# Tuning a minibinder against a LAGLIDADG homing endonuclease

The target is a homing endonuclease LAGLIDADG domain-containing protein from the Parcubacteria group.

Target sequence, possibly a single domain: MLEKSRLTKLYVQKKLSVSVMAGQLKCSEHKVNYWLTKHGIEKRSISDAIYQMHHPRGDPFLFQPPRTVHDGILYGMGLGLYWGEGSKRGKGGVRLCNTDARLIKRFIVFLDKVFGIKKNKLKFGLQIFQDLSRNDVLDYWMRELKVKENQFYKVIVSKVRGEGTYKYKSEHGVLTVHFNNSRLKELICKHIDNIG

Starting minibinder: QNESEDYLKLLQKAASIMFRFFMYFRKFSKKSGSDTKSGFLDFEKYFIDNPDEIFPDENFEKNAMKLFKEFLKKYFSGELAKKFLKFIDS

Co-folded model of the target and the binder:
């Protein structure tokens, strides 16, 4: 039996490989893996290694605790927006969509001030119906958000259904903010769970 | 250091109440069939524009709720405001 506290020190705190731990503990790697799992210690994966290769300087984000009441308001508001409108669980990264430019702008500020995500690191999806001008709607969002065209994915054009109702609801289509990092999404969701 | 921890706790309370207010806007918008969630951003501005002396202390949540209810009465029609206020208290 390998004690949890000892495995935690070696695996989590010292970040040793299972192979090195097996050598130090004078046991098999299978025994180390068994007790890591038995104690509920989360094992590193191939995906963690791939992530480190793509992010050699660590996470491209950093939680910045609120320092003023205004920052606390922004923090709570941003979590609320993601709770209500964001893609929370599953495979992808941070994704939030809305037709309201004010909402999108506040979410972008939230990502910057609370998690250090600069606007030029974001990508945008735009979905419009056929009755809207692609160039006019794209120009609208570029001006409102003060972002470049190369930050947009290919615009998705859809056929119109219930034309009158839809026209009144989405004059400028639906904008999606993307930040392709599932670890940030998981962190945002953790903050939502803690605040709610 | 002690004061920094107490202040951080008050900031967390401010965040929690703003999260709750957004929840109220979203839920009521769905229940009423009225688009009331767009008013949330106008409330954030209204809240920020009020004097800082309301926060940060032990009365923060009570004062924030009072301010929220005052906003709803001014921002929405009398009937919609009454329904929203009743929803919050339920």
């Amino acid at each position: 039996m390998l004690e949890k506290s000892r495995l935690t020190k070696l695996y989590v705190q010292k970040k040793l490989s299972v192979s090195v731990m097996a050598g130090q503990l004078k046991c098999s790697e299978h025994k180390v893996n068994y007790w890591l799992t038995k104690h509920g210690i989360e094992k590193r994966s191939i995906s963690d290694a791939i992530y480190q290769m793509h992010h050699p300087r660590g996470d491209p984000f950093l939680f910045q605790p609120p320092r003023t009441v205004h920052d606390g308001i922004l923090y709570g508001m941003g979590l609320g927006l993601y709770w209500g409108e964001g893609s929370k669980r599953g495979k992808g990264g941070v994704r939030l969509c809305n037709t309201d430019a004010r909402l999108i702008k506040r979410f972008i500020v939230f990502l910057d001030k609370v998690f250090g995500i600069k606007k030029n690191k974001l990508k945008f999806g735009l979905q419009i119906f056929q009755d809207l001008s692609r160039n006019d709607v794209l120009d609208y969002w570029m001006r409102e958000l003060k972002v470049k065209e190369n930050q947009f994915y290919k615009v998705i054009v859809s056929k119109v259904r219930g034309e009158g109702t839809y026209k009144y609801k989405s004059e400028h289509g639906v904008l999606t903010v993307h930040f392709n990092n599932s670890r940030l999404k998981e962190l945002i969701c953790k903050h939502i769970d803690n605040i709610g | 250091q002690n004061e920094s921890e107490d202040y951080l706790k008050l900031l967390q309370k401010a965040a929690s109440i703003m999260f709750r207010f957004f929840m109220y806007f979203r839920k009521f918008s769905k229940k009423s069939g009225s688009d009331t969630k767009s008013g949330f951003l106008d409330f954030e501005k209204y809240f920020i524009d009020n004097p800082d002396e309301i926060f940060p202390d032990e009365n923060f949540e009570k004062n924030a709720m009072k301010l929220f209810k005052e906003f709803l009465k001014k921002y929405f029609s009398g009937e919609l405001a009454k329904k929203f206020l009743k929803f919050i208290d339920s």

All structures and effects on binding here are computed rather than measured, so they may be mistaken.

## Around the target's Trp83 and Met77

Q: In the binder's first helix, Met23 rests against the target's Trp83. Should the p.Met23Lys variant be considered a downgrade from the starting design?

A: No, it is predicted to be essentially a lateral move. Lys23 still lies against Trp83, probably because the hydrocarbon stretch of lysine can cover an indole ring much as methionine does. The starting design remains the parent sequence, the best so far and the basis for the next trial.

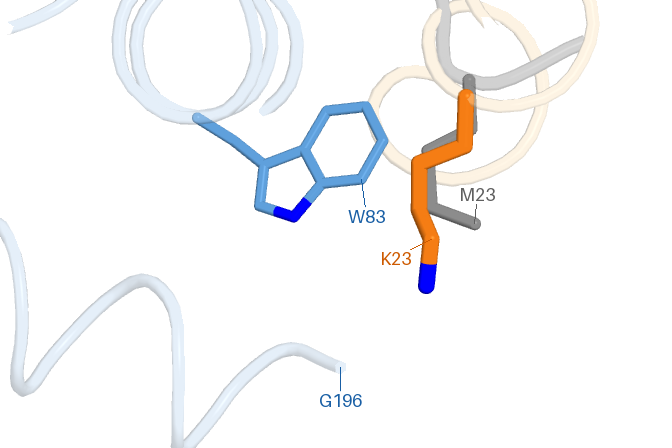
The p.Met23Lys substitution, with the old side chain in gray, the new one in orange, and the target's Trp83 and Gly196 in blue. Each close-up shows one of several predicted models, with close polar atoms joined by dashes; a bond that most other predictions lack is treated as absent in the text.

Q: Phe40, in the binder's second helix, sits against the target's Met77. Does p.Phe40Glu improve or worsen binding?

A: It worsens predicted binding by a wide margin, and the substitution is dropped. The variant cannot be placed reliably on the target, so its contacts are unknown. A likely cause is that glutamate brings a charge to a greasy spot, where shedding its surrounding water is costly.

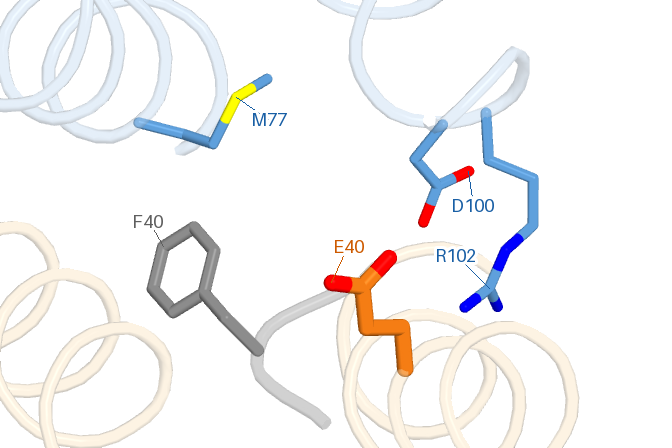
The p.Phe40Glu variant laid onto the parent's pose, with the target's Met77, Asp100 and Arg102.

## Along the binder's first two helices

Q: In the first helix, Leu11 lies along the target's Pro66, Arg67, Thr68 and Val69, and Ala15 touches its Tyr75. In the second, Lys37 forms a salt bridge with the target's Glu85, and Phe40 meets its Met77. Should we expect p.Leu11Trp + p.Ala15Tyr + p.Lys37Asn + p.Phe40Ile to boost binding?

A: No, expect a decline. Trp11 keeps only Thr68 and Val69, and Tyr15 meets the target's Gly72 and Ile73 instead of Tyr75. Asn37 merely grazes Glu85, while Ile40 still reaches Met77. The bulky new rings may fit poorly, but the blame cannot be assigned to any one substitution. None is kept.

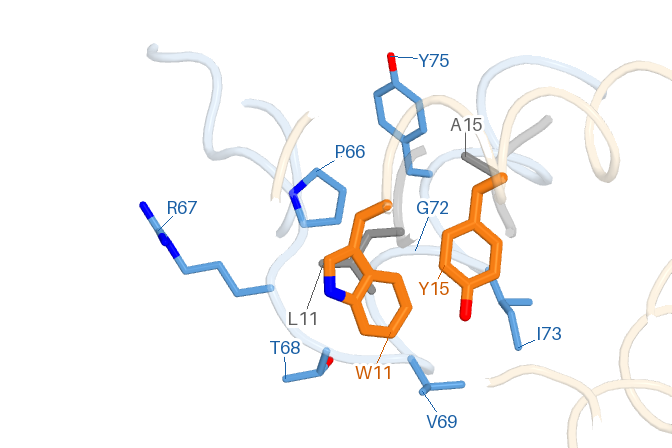
The p.Leu11Trp and p.Ala15Tyr substitutions, with the target's Pro66 to Val69, Gly72, Ile73 and Tyr75.

Q: Leu41, in the second helix, nestles against the target's Arg102 and Leu103. Is binding lower or higher after p.Leu41His?

A: Much lower, according to the prediction, so leucine stays. His41 touches the same residues, and the contacts alone do not explain the drop. Plausibly, a flat, polar ring is a poor match for a surface made of leucine and the hydrocarbon stem of arginine.

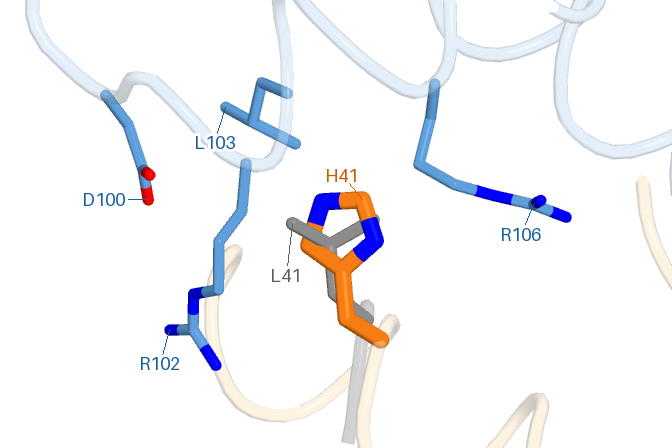
The p.Leu41His substitution, with the target's Asp100, Arg102, Leu103 and Arg106.

## The first helix and the Trp83 patch

Q: The binder's Arg26 lies against the target's Trp83 and Gly84, hydrogen-bonds to the Gly84 backbone and makes a salt bridge with Glu85. How would you characterise the impact of p.Arg26Phe on the bound state?

A: The modelled bound state is stabilised, and this variant becomes the parent sequence. Phe26 gives up the polar interactions but stays against Trp83 and Gly84. Far along the same helix, the binder's Tyr7 now touches the target's Val69 and hydrogen-bonds to its backbone.

Glycine leaves the backbone uncovered, which may give a flat ring a good place to rest, and the helix may also settle differently. Exposed salt bridges compete with water and are often worth less than they appear.

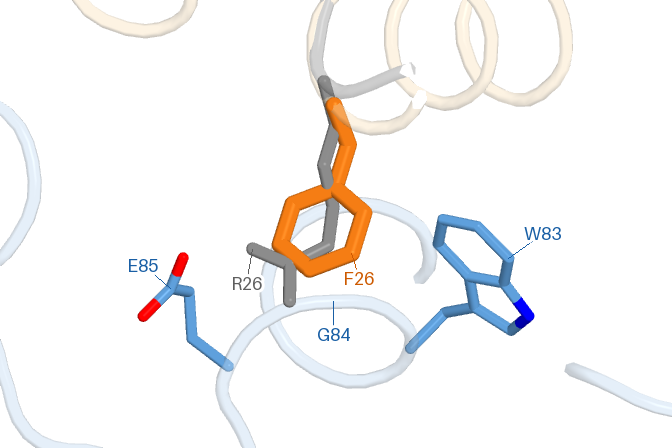
The p.Arg26Phe substitution, with the target's Trp83, Gly84 and Glu85.

Q: A helical turn from the new Phe26, the binder's Met23 still touches the target's Trp83. Would p.Met23Lys help or hurt the interaction in this setting?

A: Neither, really, as far as the prediction goes. Lys23 preserves the Trp83 contact, suggesting that the change next door has not made this position more selective. The parent sequence keeps methionine.

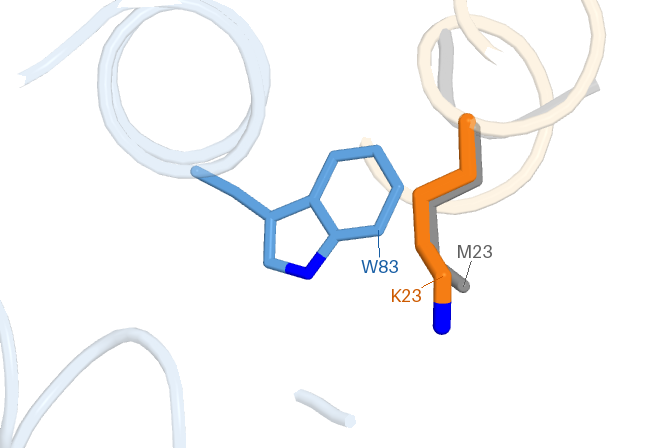
The p.Met23Lys substitution beside the target's Trp83.

Q: The binder's Phe19 spreads across the target's Gly76, Leu79, Gly80, Trp83, Ile192 and Ile195. Should p.Phe19Gly be considered a downgrade from the parent sequence?

A: No, the computed result is essentially a lateral move, and the parent sequence stands. Gly19 only brushes Gly76 and Ile195. Elsewhere in the binder, Arg20 picks up the target's Ile195, and Phe22 its Gly76 and Met77, while Tyr7 lets go of Val69 and Met18 of Gly76. Neighbours may be compensating for the missing ring. Even a residue with a broad footprint can prove replaceable.

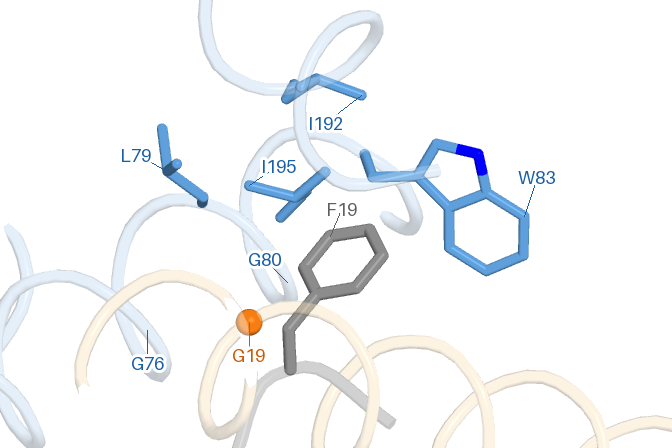
The p.Phe19Gly substitution, with the target's Gly76, Leu79, Gly80, Trp83, Ile192 and Ile195.

## Leucines at the interface and beyond

Q: In the current parent sequence, Leu41 contacts the target's Arg102, Leu103 and Arg106. Can you tell me whether p.Leu41Trp improves or worsens binding?

A: It is predicted to worsen it, and is not kept. Trp41 retains those partners and adds the target's Met77, which the binder's Met18 also reaches. However, the binder's Asp42 loses its salt bridge with Arg102. As with histidine, a rigid ring may suit this site less than an aliphatic chain does, here perhaps disturbing the adjacent charge pair.

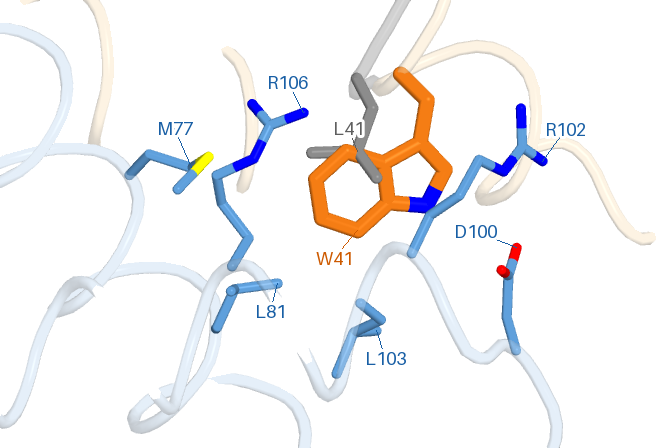
The p.Leu41Trp substitution, with the target's Met77, Leu81, Asp100, Arg102, Leu103 and Arg106.

Q: Back in the first helix, Leu11 leans on the target's Arg67, Thr68 and Val69, where a loop runs into a helix. Should we expect p.Leu11Ile to boost binding?

A: Yes, a boost is predicted, and Ile11 joins the parent sequence. It holds the same contacts and also reaches the target's Pro66. Leucine and isoleucine are isomers, so the gain probably comes from shape: branching closer to the backbone may follow this loop more snugly.

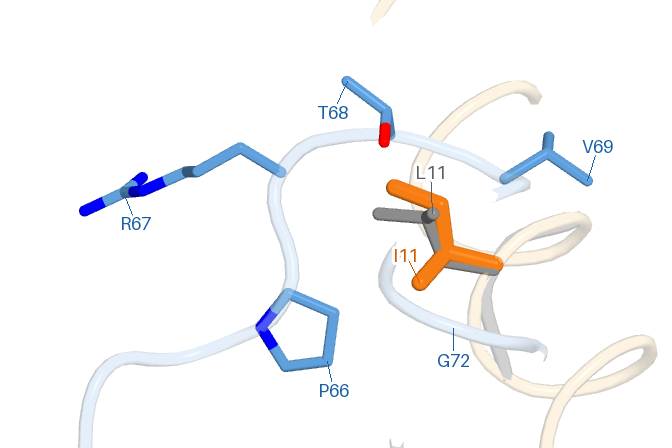
The p.Leu11Ile substitution, with the target's Pro66, Arg67, Thr68, Val69 and Gly72.

Q: Leu85, in the binder's fourth helix, has no lasting contact with the target. Is binding lower or higher after p.Leu85Ile?

A: Neither; predicted binding is essentially the same, and leucine stays. Ile85 does not engage the target either. The swap that helps at position 11 presumably has no target surface to fit here.

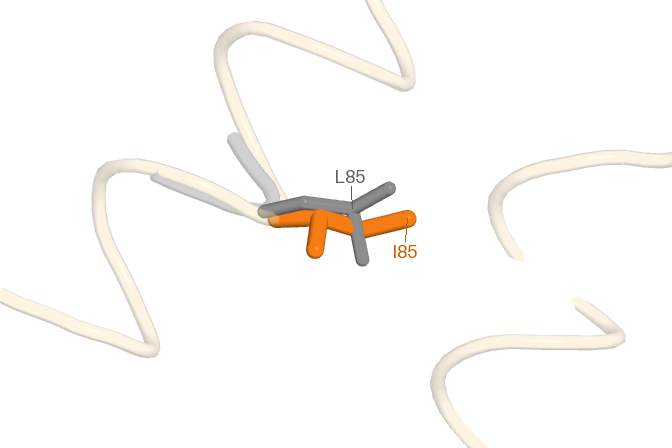
The p.Leu85Ile substitution, with no target residue near enough to be drawn.

## Along the target's Val69 to Glu85 helix

Q: The binder's Phe19 covers the target's Gly76, Leu79, Gly80, Trp83, Ile192, Ile195 and Gly196. In the second helix, Lys37 pairs with the target's Glu85, Leu41 meets its Arg102, Leu103 and Arg106, and Phe47 touches its Ile73. What is the impact of p.Phe19Gln + p.Lys37Pro + p.Leu41Val + p.Phe47Asn on the bound state?

A: The bound state is predicted to be severely destabilised, and the set is discarded. No dependable arrangement of the complex emerges from which to read contacts. Replacing aromatic rings with amides removes hydrophobic surface, and proline may distort the second helix, but these effects cannot be separated.

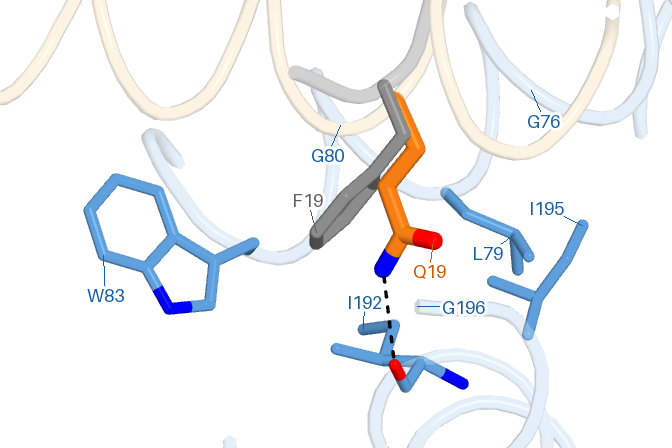
The p.Phe19Gln substitution, with the target's Gly76, Leu79, Gly80, Trp83, Ile192, Ile195 and Gly196.

Q: With Ile11 and Phe26 both in place, the binder's Met23 remains against the target's Trp83. Would p.Met23Lys now help or hurt?

A: Again the prediction says neither, and the parent sequence is unchanged. Lys23 takes over the Trp83 contact, which either long, flexible side chain seems able to supply.

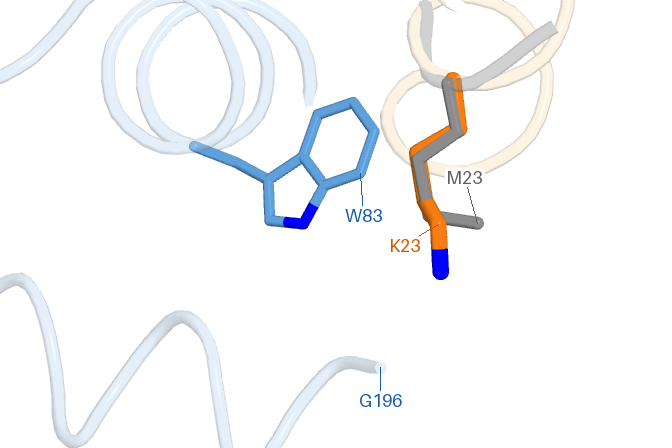
The p.Met23Lys substitution near the target's Trp83 and Gly196.

Q: Early in the first helix, Tyr7 touches the target's Thr68 and Val69 and hydrogen-bonds to the Val69 backbone. Is p.Tyr7Met a downgrade from the parent sequence?

A: No, it is modelled as a sideways step, and tyrosine stays. Met7 loses the hydrogen bond and only skims Val69. These interactions probably add little, which also cautions against crediting Tyr7 for the earlier gain from p.Arg26Phe.

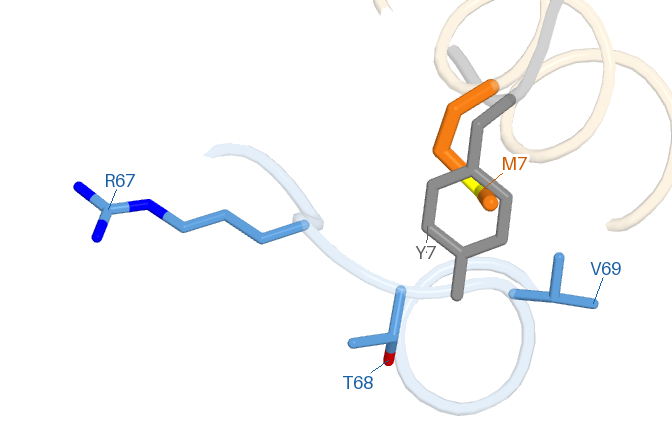
The p.Tyr7Met substitution, with the target's Arg67, Thr68 and Val69.

## Around the target's Gly80 and Leu81

Q: The binder's Phe22 lies over the target's Gly80, Leu81 and Trp83, while Phe19 spans that same target helix and the patch around Ile192 and Ile195. The binder's Leu41 meets Arg102, Leu103 and Arg106, and its loop residue Ile54 touches the target's Val69. Does p.Phe19Gln + p.Phe22Tyr + p.Leu41Ala + p.Ile54Ala improve or worsen binding?

A: It worsens computed binding, so nothing is carried forward. Gln19 keeps Gly76 and Leu79 and hydrogen-bonds to the Ile192 backbone. Tyr22 loses Trp83, Ala41 loses Arg106, and Ala54 has no consistent partner. The binder's Ala15 now touches Ile195, Ser16 hydrogen-bonds to that residue's backbone, and Glu44 shifts its packing from the target's Ile73 to Arg106. The new hydrogen bonds apparently fail to repay the lost hydrophobic packing, though no single cause is isolated.

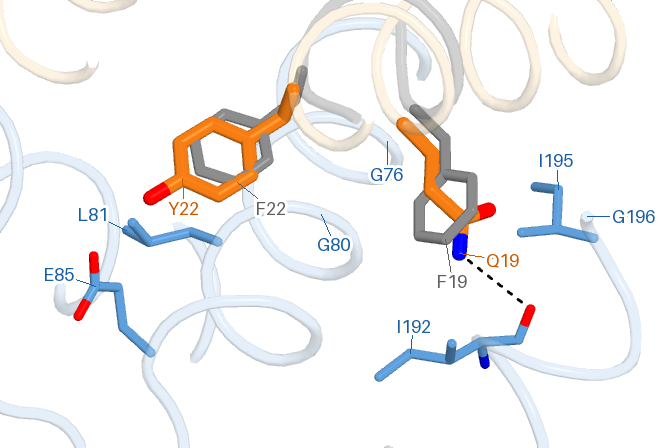
The p.Phe19Gln and p.Phe22Tyr substitutions, with the target's Gly76, Gly80, Leu81, Glu85, Ile192, Ile195 and Gly196.

Q: In the parent sequence, Phe22 contacts the target's Gly80, Leu81 and Trp83, and Met23 shares Trp83. Lys37 makes its salt bridge with Glu85, and Leu41 sits among Arg102, Leu103 and Arg106. Should we expect p.Phe22Met + p.Met23Lys + p.Lys37Ala + p.Leu41Val to boost binding?

A: Yes, the prediction is a boost, and the whole set is kept. Met22 holds Gly80 and Leu81 and trades Trp83 for the target's Met77, which the binder's Met18 now also touches. Lys23 stays on Trp83, Ala37 disengages from the target, and Val41 retains Arg102 and Arg106. The binder's Phe26 moves from Trp83 to Leu81 and Glu85, and its Glu44 loses Ile73.

Flexible methionine may let the first helix settle more comfortably against the target. Still, the credit belongs to the combination, since only p.Met23Lys has been tried alone, with a neutral result.

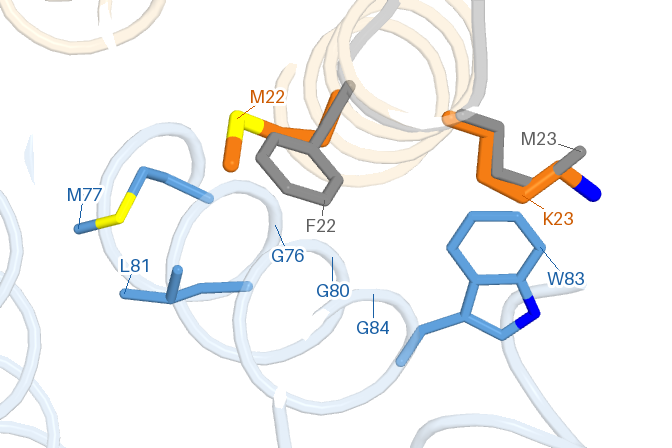
The p.Phe22Met and p.Met23Lys substitutions, with the target's Gly76, Met77, Gly80, Leu81, Trp83 and Gly84.

## The whole interface

The best design carries p.Leu11Ile + p.Phe22Met + p.Met23Lys + p.Arg26Phe + p.Lys37Ala + p.Leu41Val. It is predicted to bind far better than the starting design, with a confidently modelled interface.

Its sequence: QNESEDYLKLIQKAASIMFRFMKYFFKFSKKSGSDTASGFVDFEKYFIDNPDEIFPDENFEKNAMKLFKEFLKKYFSGELAKKFLKFIDS

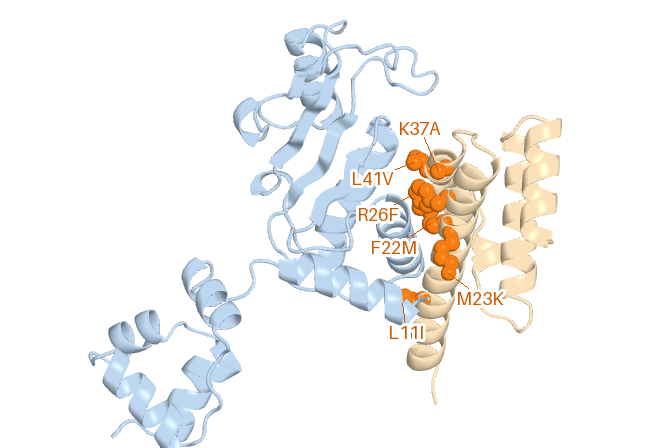
The final complex, with the target in pale blue, the binder in pale orange, and side chains that differ from the start as orange spheres.

The predictions favour a largely hydrophobic binder face along the target's Val69 to Glu85 helix. The clearest preferences are isoleucine at binder position 11, against the target's Pro66 to Val69, and phenylalanine at 26, over its Gly84. Position 40 appears to need a hydrophobic side chain such as phenylalanine against Met77. Position 41 favours a modest aliphatic one: leucine, or valine in the company of Met22, Lys23 and Ala37.

The binder's Met18, Phe47 and Ile48 cover the target's Ile73, and its Asp42 and Glu44 pair with Arg102 and Arg106, respectively, though none is tested alone. Positions 7, 19 and 23 tolerate the single substitutions tried, and the best design does without salt bridges to the target's Glu85.

The predictions argue against glutamate at 40 and histidine or tryptophan at 41. More tentatively, they disfavour combinations that put large rings at 11 and 15 or exchange several hydrophobic contacts for small or polar side chains.